# Side-chain swaps in a minibinder against a WapI family immunity protein

The target was a WapI family immunity protein from Bacillaceae, possibly a single domain of it. Its binding site combined a largely hydrophobic sheet surface with an adjoining helical face bearing aromatic, aliphatic and basic side chains. The binder was a helical miniprotein of 64 residues.

Target sequence: MFEGRLINFFLQELRSFSALHKKEVIIEPTEPYFKLTFSLDSMKNVGIGGFVQYPVGWGSELQFEFKTDLTYVDQFIKGLKKILTRFPQKI

Starting binder: MERFIELLREDPDRAFREAREAIESENPAVGLNLVILLLVAMNDPDISEEDVDEVYEEIREELS

Structure prediction before any mutation:
């Protein structure tokens, strides 16, 4: 089940990460059909990894992992804000 | 984008392969936002493929 406030929580965590208040953000719903991790190393390189499953519990799985920088994170946050504005989370 | 949601239902391995390529090849965060949009659409039947496509294009324009 996709939790109604998960994206809002994700946005709050990413803002702290981008502000260098956190070195790691992990977003995973109660049922682990996807996971996203953001990590920051001592040189401010950003590692992003995750997976998505469909159908839930079995089926196809997307896995990805790559390195980037905080500019990417800031741009991703802009996109998340648009998603939340268009599809506001209930509850 | 409408094509991605239909493809996910018909051929999830291919849909995920295309989403992964978008994550790795496009303007910084557009591909990862696509993954989030797909997750949102998969879990809310009131969200249409057209709604997703509109938002995705808005993100592409803003971030490009």
């Amino acid at each position: 089940m996709f939790e109604g406030r998960l994206i809002n929580f994700f946005l709050q965590e990413l803002r702290s990460f981008s502000a260098l208040h956190k070195k790691e953000v992990i977003i995973e719903p109660t049922e682990p059909y996807f996971k996203l991790t953001f990590s920051l190393d001592s040189m401010k390189n950003v590692g992003i990894g995750g997976f998505v499953q469909y159908p839930v519990g079995w089926g196809s799985e997307l896995q990805f992992e790559f390195k980037t920088d905080l500019t990417y994170v800031d741009q991703f946050i802009k996109g998340l804000k648009k998603i939340l504005t268009r599809f506001p989370q209930k509850i | 984008m409408e094509r991605f949601i239909e493809l996910l239902r018909e051929d999830p391995d291919r849909a995920f392969r295309e989403a992964r390529e978008a994550i790795e090849s496009e303007n910084p965060a557009v591909g990862l936002n696509l993954v989030i949009l797909l997750l949102v659409a998969m879990n809310d039947p009131d969200i249409s493929e057209e709604d997703v496509d509109e938002v995705y294009e808005e993100i592409r324009e803003e971030l490009s």

All structures and outcomes described here were computed, and none was measured experimentally. Each variant was built on the running best and compared with it.

## 1. L39->I

Following L39->I in helix 3, the binder was predicted to bind more strongly, and the swap was kept. Isoleucine retained leucine's packing against target F34 and V52 and exchanged Y33 for F2. Target Y33 instead met binder M42 and hydrogen-bonded to binder N43, suggesting that the branched side chain let its neighbours settle more favorably.

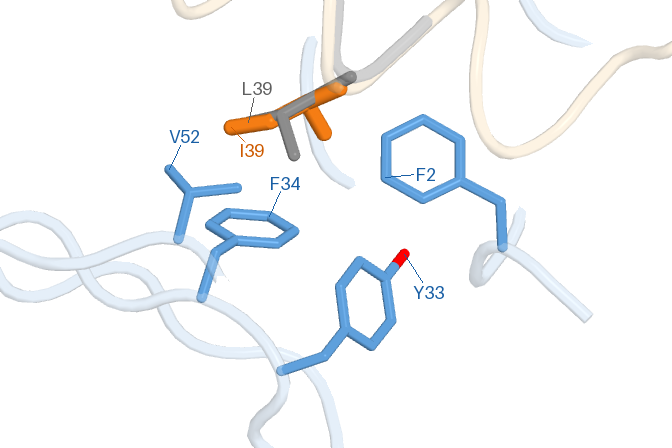
Binder L39->I near target F2, Y33, F34 and V52, with the old side chain gray, the new one orange and target residues blue. These views use one predicted model apiece and draw its polar contacts as dashes; a bond that most other predictions lack is treated as absent in the text.

## 2. V52->A

With V52->A in the binder's helix 4, predicted affinity rose, and this variant became the running best. Both side chains only grazed target F87, so the contacts did not explain the gain. Alanine's greater helix propensity may have contributed.

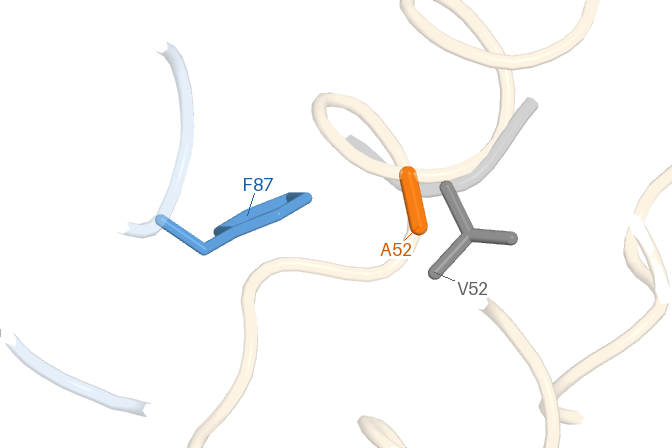
Binder V52->A beside target F87.

## 3. V35->I

Modelled binding suffered greatly from V35->I in helix 3, and the swap was discarded. Valine had merely brushed target V52, L62 and F64, whereas isoleucine packed against L62 and F64. However, binder F16 lost target Q53 and binder M42 lost target V52, so the extra methyl group may have disturbed the surrounding fit.

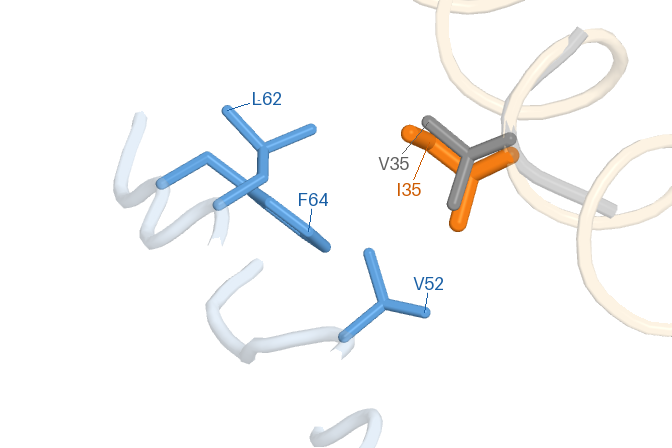
Binder V35->I with target V52, L62 and F64.

## 4. I23->M, D51->E and E62->D

Following I23->M, D51->E and E62->D, the binder was expected to bind more weakly, and the set was dropped. Methionine in helix 2 preserved the contacts with target F64 and F66. In helix 4, the longer E51 added a salt bridge to target R86, while the shorter D62 kept its bridge to target K82 but lost the packing. No single swap could be blamed.

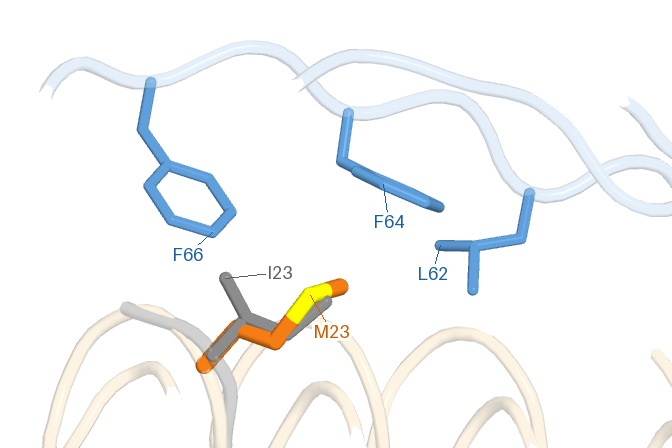
Binder I23->M with target L62, F64 and F66.

## 5. N43->E

When helix 3 was modified by N43->E, computed affinity fell, so asparagine stayed. Glutamate maintained the hydrogen bond to target Y33 and added packing against F2 and Y33. Elsewhere, binder E58 lost its salt bridge to target R86, which may have offset the local gain.

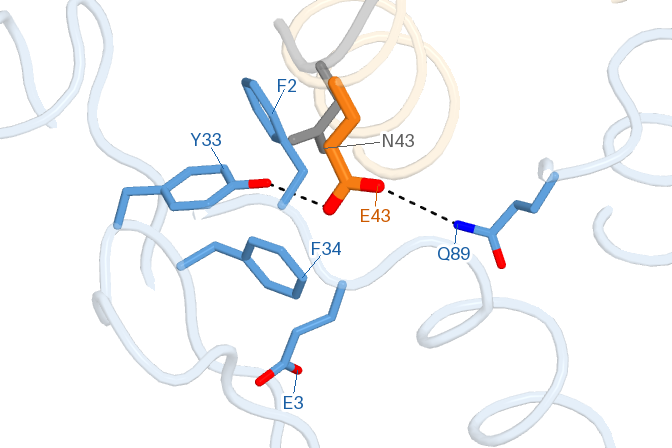
Binder N43->E among target F2, E3, Y33, F34 and Q89.

## 6. P28->L, D51->E and E62->D

Predicted binding suffered under P28->L, D51->E and E62->D, and none was retained. At the start of helix 3, leucine extended proline's contact with target Y72 to F66. Binder E51 gained a salt bridge to target R86, while binder D62 lost the one to K82. The acidic swaps were shared with variant 4, making them plausible but unproven causes.

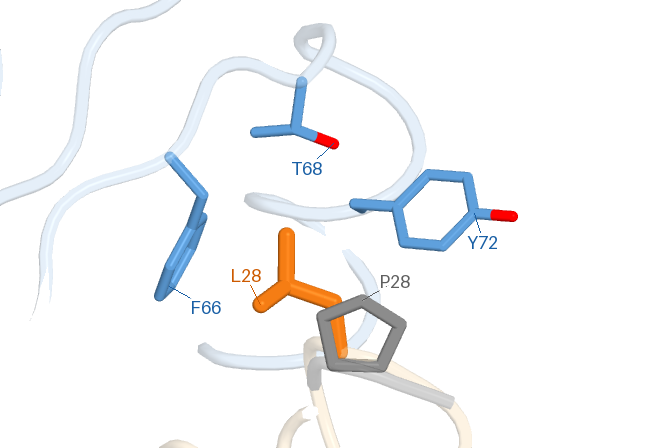
Binder P28->L with target F66, T68 and Y72.

## 7. F16->I

Following F16->I in helix 2, the binder was predicted to bind far more weakly, and the swap was rejected. The phenyl ring had lain across target V52, Q53, Y54, S60, E61 and L62, whereas isoleucine reached only L62. A compact aliphatic group apparently could not cover this broad stretch of sheet.

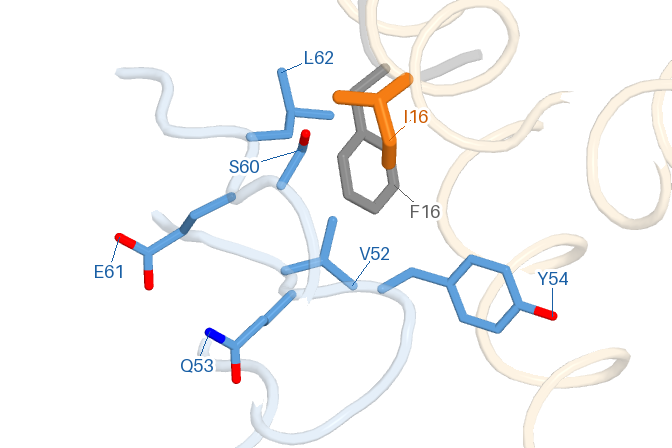
Binder F16->I with target V52, Q53, Y54, S60, E61 and L62.

## 8. R20->L

With R20->L in helix 2, modelled affinity fell sharply, so arginine remained. It had both packed against target L62 and hydrogen-bonded to the backbone of target Q63. Leucine kept L62 and added F64, but its side chain could not hydrogen-bond. The polar anchor was probably worth more than the added hydrophobic contact.

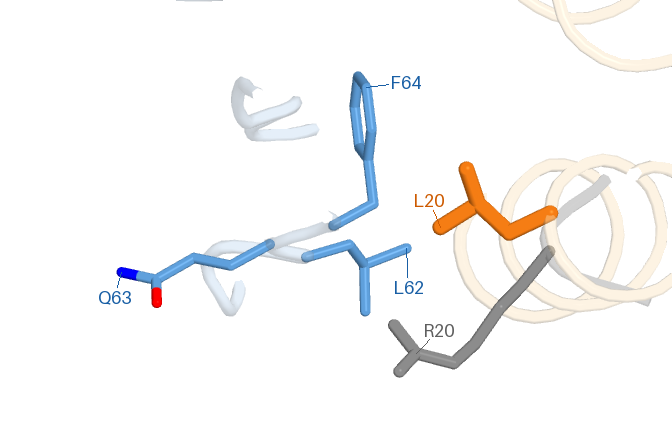
Binder R20->L with target L62, Q63 and F64.

## 9. F16->W

Computed binding suffered heavily from F16->W, which was also set aside. Tryptophan preserved most of the ring's contacts and hydrogen-bonded to target S60, but lost Q53. Binder P12 and M42 also parted from target Y54 and V52, respectively. Aromaticity alone seemed insufficient, with the larger indole perhaps displacing its neighbours.

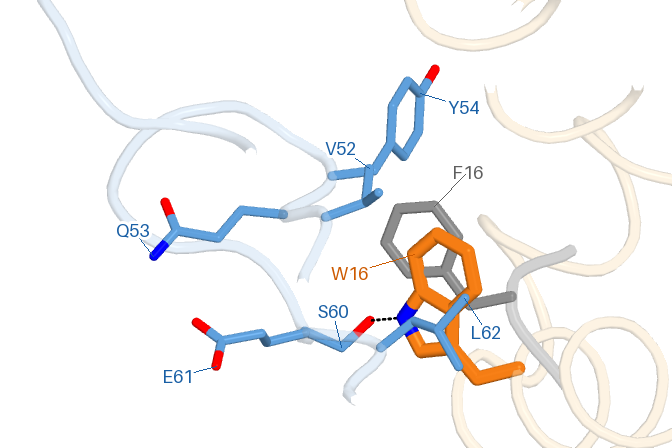
Binder F16->W with target V52, Q53, Y54, S60, E61 and L62.

## 10. L32->F

Following L32->F in helix 3, the binder was expected to bind much more weakly, and leucine was retained. Phenylalanine added target F66 to the existing contacts with I48, F64 and F76. Yet binder N33 lost its hydrogen bond to the backbone of target F76, and binder I36 lost target L80, as though the ring had wedged the helix away.

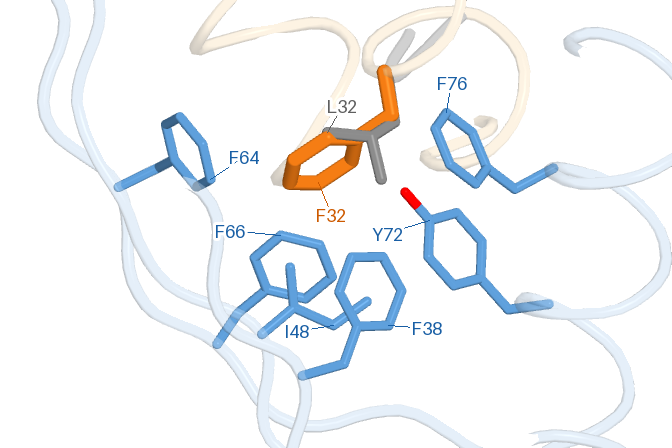
Binder L32->F among target F38, I48, F64, F66, Y72 and F76.

## 11. P12->S, V40->L and L63->I

Through P12->S, V40->L and L63->I, predicted affinity declined, and the running best stood. Serine in helix 2 kept proline's contact with target Y54 and added hydrogen bonds to its backbone and to S60. Binder L40 traded target I91 for F2, while binder I63 kept target Q75 but lost K78. Their separate effects could not be resolved.

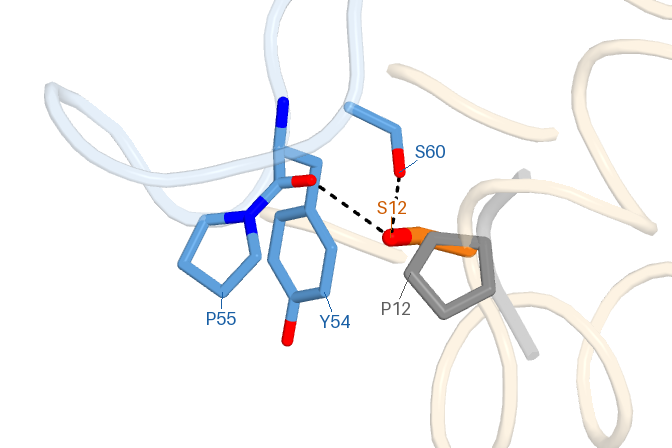
Binder P12->S with target Y54, P55 and S60.

## 12. I36->E

Modelled binding suffered severely from I36->E in the middle of helix 3, and the swap was discarded. Isoleucine had nestled among target F10, F76, L80 and I83, but glutamate made no persistent target contact. Binder A29 also lost target Q75 and F76. The cost of burying a carboxylate in this nonpolar pocket was the likely cause.

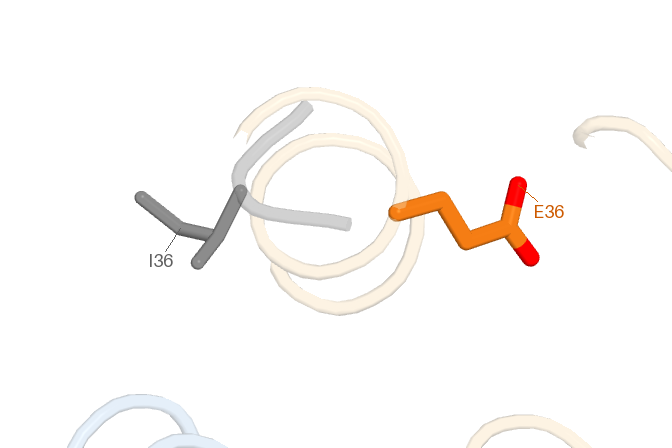
Binder I36->E, with the old binder superimposed on the new pose.

## 13. L8->I

Following L8->I in helix 1, the binder was predicted to bind more weakly, so leucine stayed. Both isomers packed against target Y54, leaving no local explanation. Binder R20 lost its hydrogen bond to target Q63 and binder E54 its salt bridge to target R86, possibly reflecting a small rearrangement.

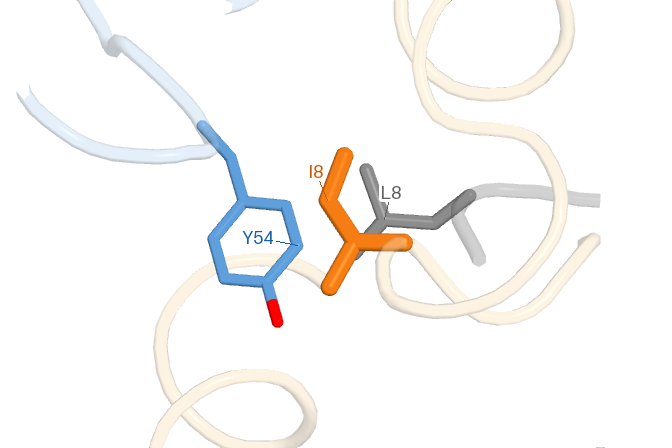
Binder L8->I beside target Y54.

## 14. P28->M

When the binder was modified by P28->M, computed affinity fell, and the swap was not kept. Methionine packed against target Y72 as proline had, and its backbone added a hydrogen bond to that residue. These contacts did not account for the decline.

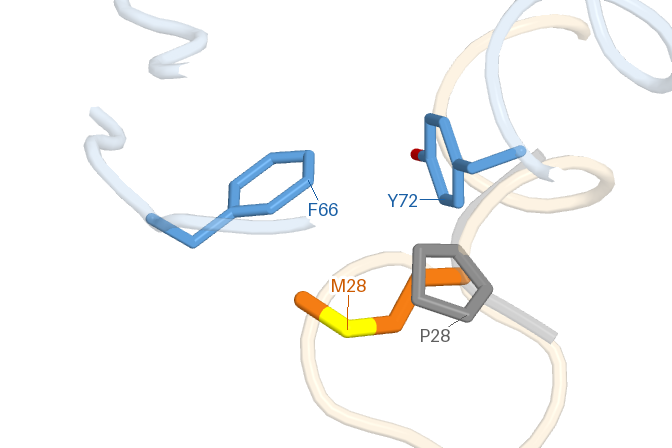
Binder P28->M with target F66 and Y72.

## 15. R20->I, I39->F and E54->M

Predicted binding suffered greatly under R20->I, I39->F and E54->M, and all were dropped. Binder I20 gained packing on target V52 and F64 but forfeited the hydrogen bond to Q63, echoing variant 8. Binder F39 kept target F34 and left V52 for L6, P29 and Y33, while binder M54 gave up the salt bridge to target R86. The lost polar links may have mattered, although no swap was isolated.

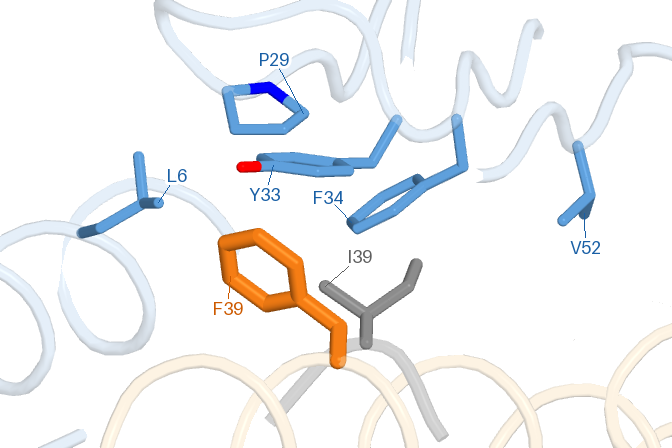
Binder I39->F among target L6, P29, Y33, F34 and V52.

## 16. F16->L, D44->K and E62->D

Following F16->L, D44->K and E62->D, the binder was expected to bind more weakly, and the running best was unchanged. Leucine retained only target S60 and L62 from the ring's footprint. Charge reversal at binder loop position 44 removed a salt bridge to target K90, while binder D62 moved its bridge from target K82 to K78. The reduced sheet coverage recalled variant 7, but could not be singled out.

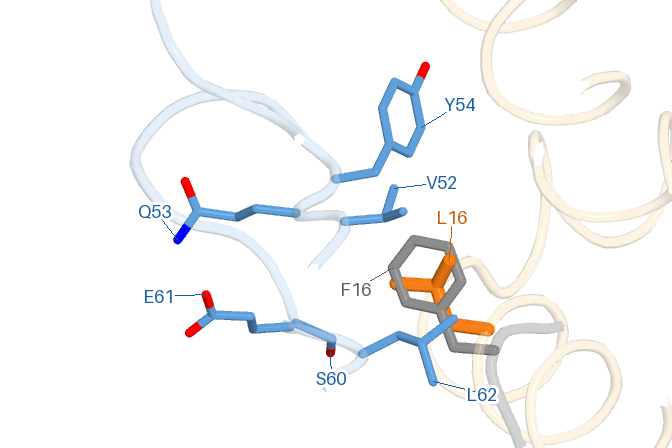
Binder F16->L with target V52, Q53, Y54, S60, E61 and L62.

## 17. I23->M, P28->L and N43->E

Through I23->M, P28->L and N43->E, modelled affinity rose, and all were carried forward. Binder M23 still packed against target F64 and F66, while L28 reached beyond target Y72 to F66 and T68. Binder E43 kept the hydrogen bond to target Y33 and added packing on F2 and Y33. Binder E24 and A52 also gained target F66 and F87, respectively.

Each swap had appeared in a variant with weaker predicted binding, N43->E by itself. The gain therefore belonged to the combination, perhaps through fuller packing at both ends of helix 3.

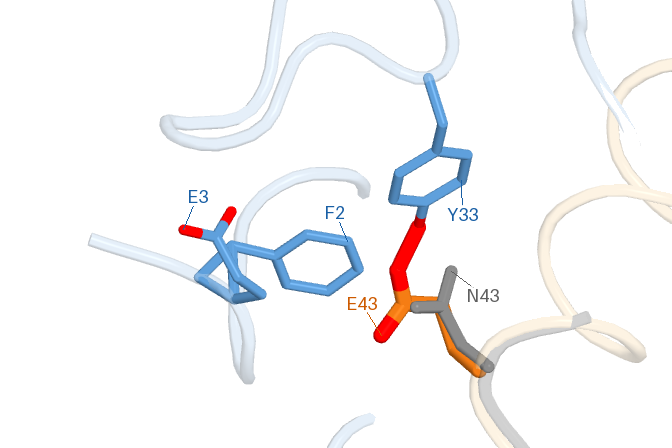
Binder N43->E with target F2, E3 and Y33.

## 18. D51->E

Computed binding suffered from D51->E in helix 4, so aspartate remained. Glutamate kept target F87 and added packing against R86, this time without a salt bridge. The contacts offered no clear reason for the decline, but it suggested that this swap had also burdened variants 4 and 6.

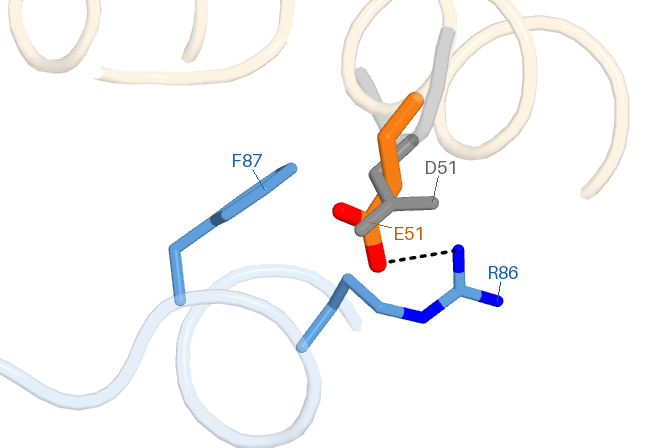
Binder D51->E with target R86 and F87.

## 19. L32->E

Following L32->E in helix 3, the binder was predicted to bind far more weakly, and the swap was rejected. Leucine had been enclosed by target F38, I48, F64 and F76. Glutamate abandoned them for Y72, and the binder shifted on the target. As at binder position 36, the hydrophobic pocket seemed unable to accommodate a charge.

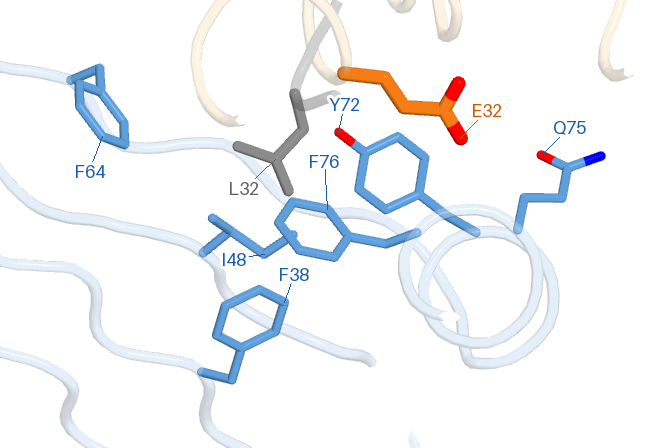
Binder L32->E with target F38, I48, F64, Y72, Q75 and F76.

## The resulting design and the target's preferences

The best design overall was variant 17, carrying I23->M, P28->L, L39->I, N43->E and V52->A. It was predicted to bind far better than the starting design, with a confidently modelled interface.

Final binder: MERFIELLREDPDRAFREAREAMESENLAVGLNLVILLIVAMEDPDISEEDADEVYEEIREELS

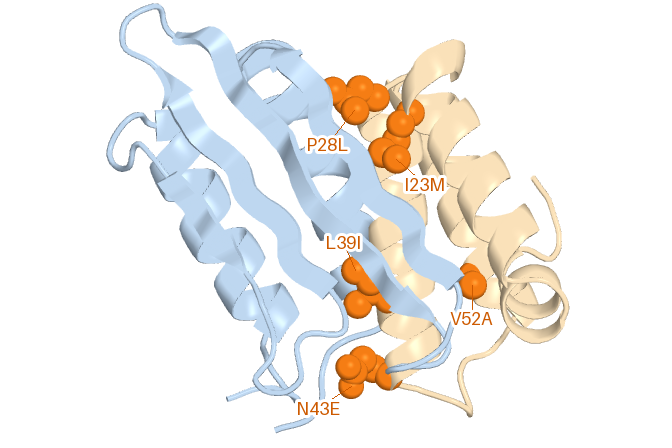
The final complex, with the target pale blue, the binder pale orange and side chains differing from the start as orange spheres.

The predictions favored a closely fitted aliphatic core on the binder's helix 3: leucine at 32 against target F38, I48, F64 and F76, isoleucine at 36 against target F10, F76, L80 and I83, and isoleucine at 39 against target F34 and V52. On helix 2, they favored phenylalanine at 16 to span the sheet and arginine at 20 to reach the backbone of target Q63.

Around this core, binder M23, L28 and E43 were favored as a set, along with leucine at 8 and alanine at 52. Binder E54, E58 and E62 paired with target R86 and K82, although their individual worth was untested.

The predictions disfavored acidic side chains at binder positions 32 and 36, extra bulk at 16, 32 and 35, aliphatic replacements at 16 and 20, and a longer acid at 51. Added local contacts often accompanied weaker predicted binding, so the better guide appeared to be whether a side chain fitted without costing its neighbours their hold on the target.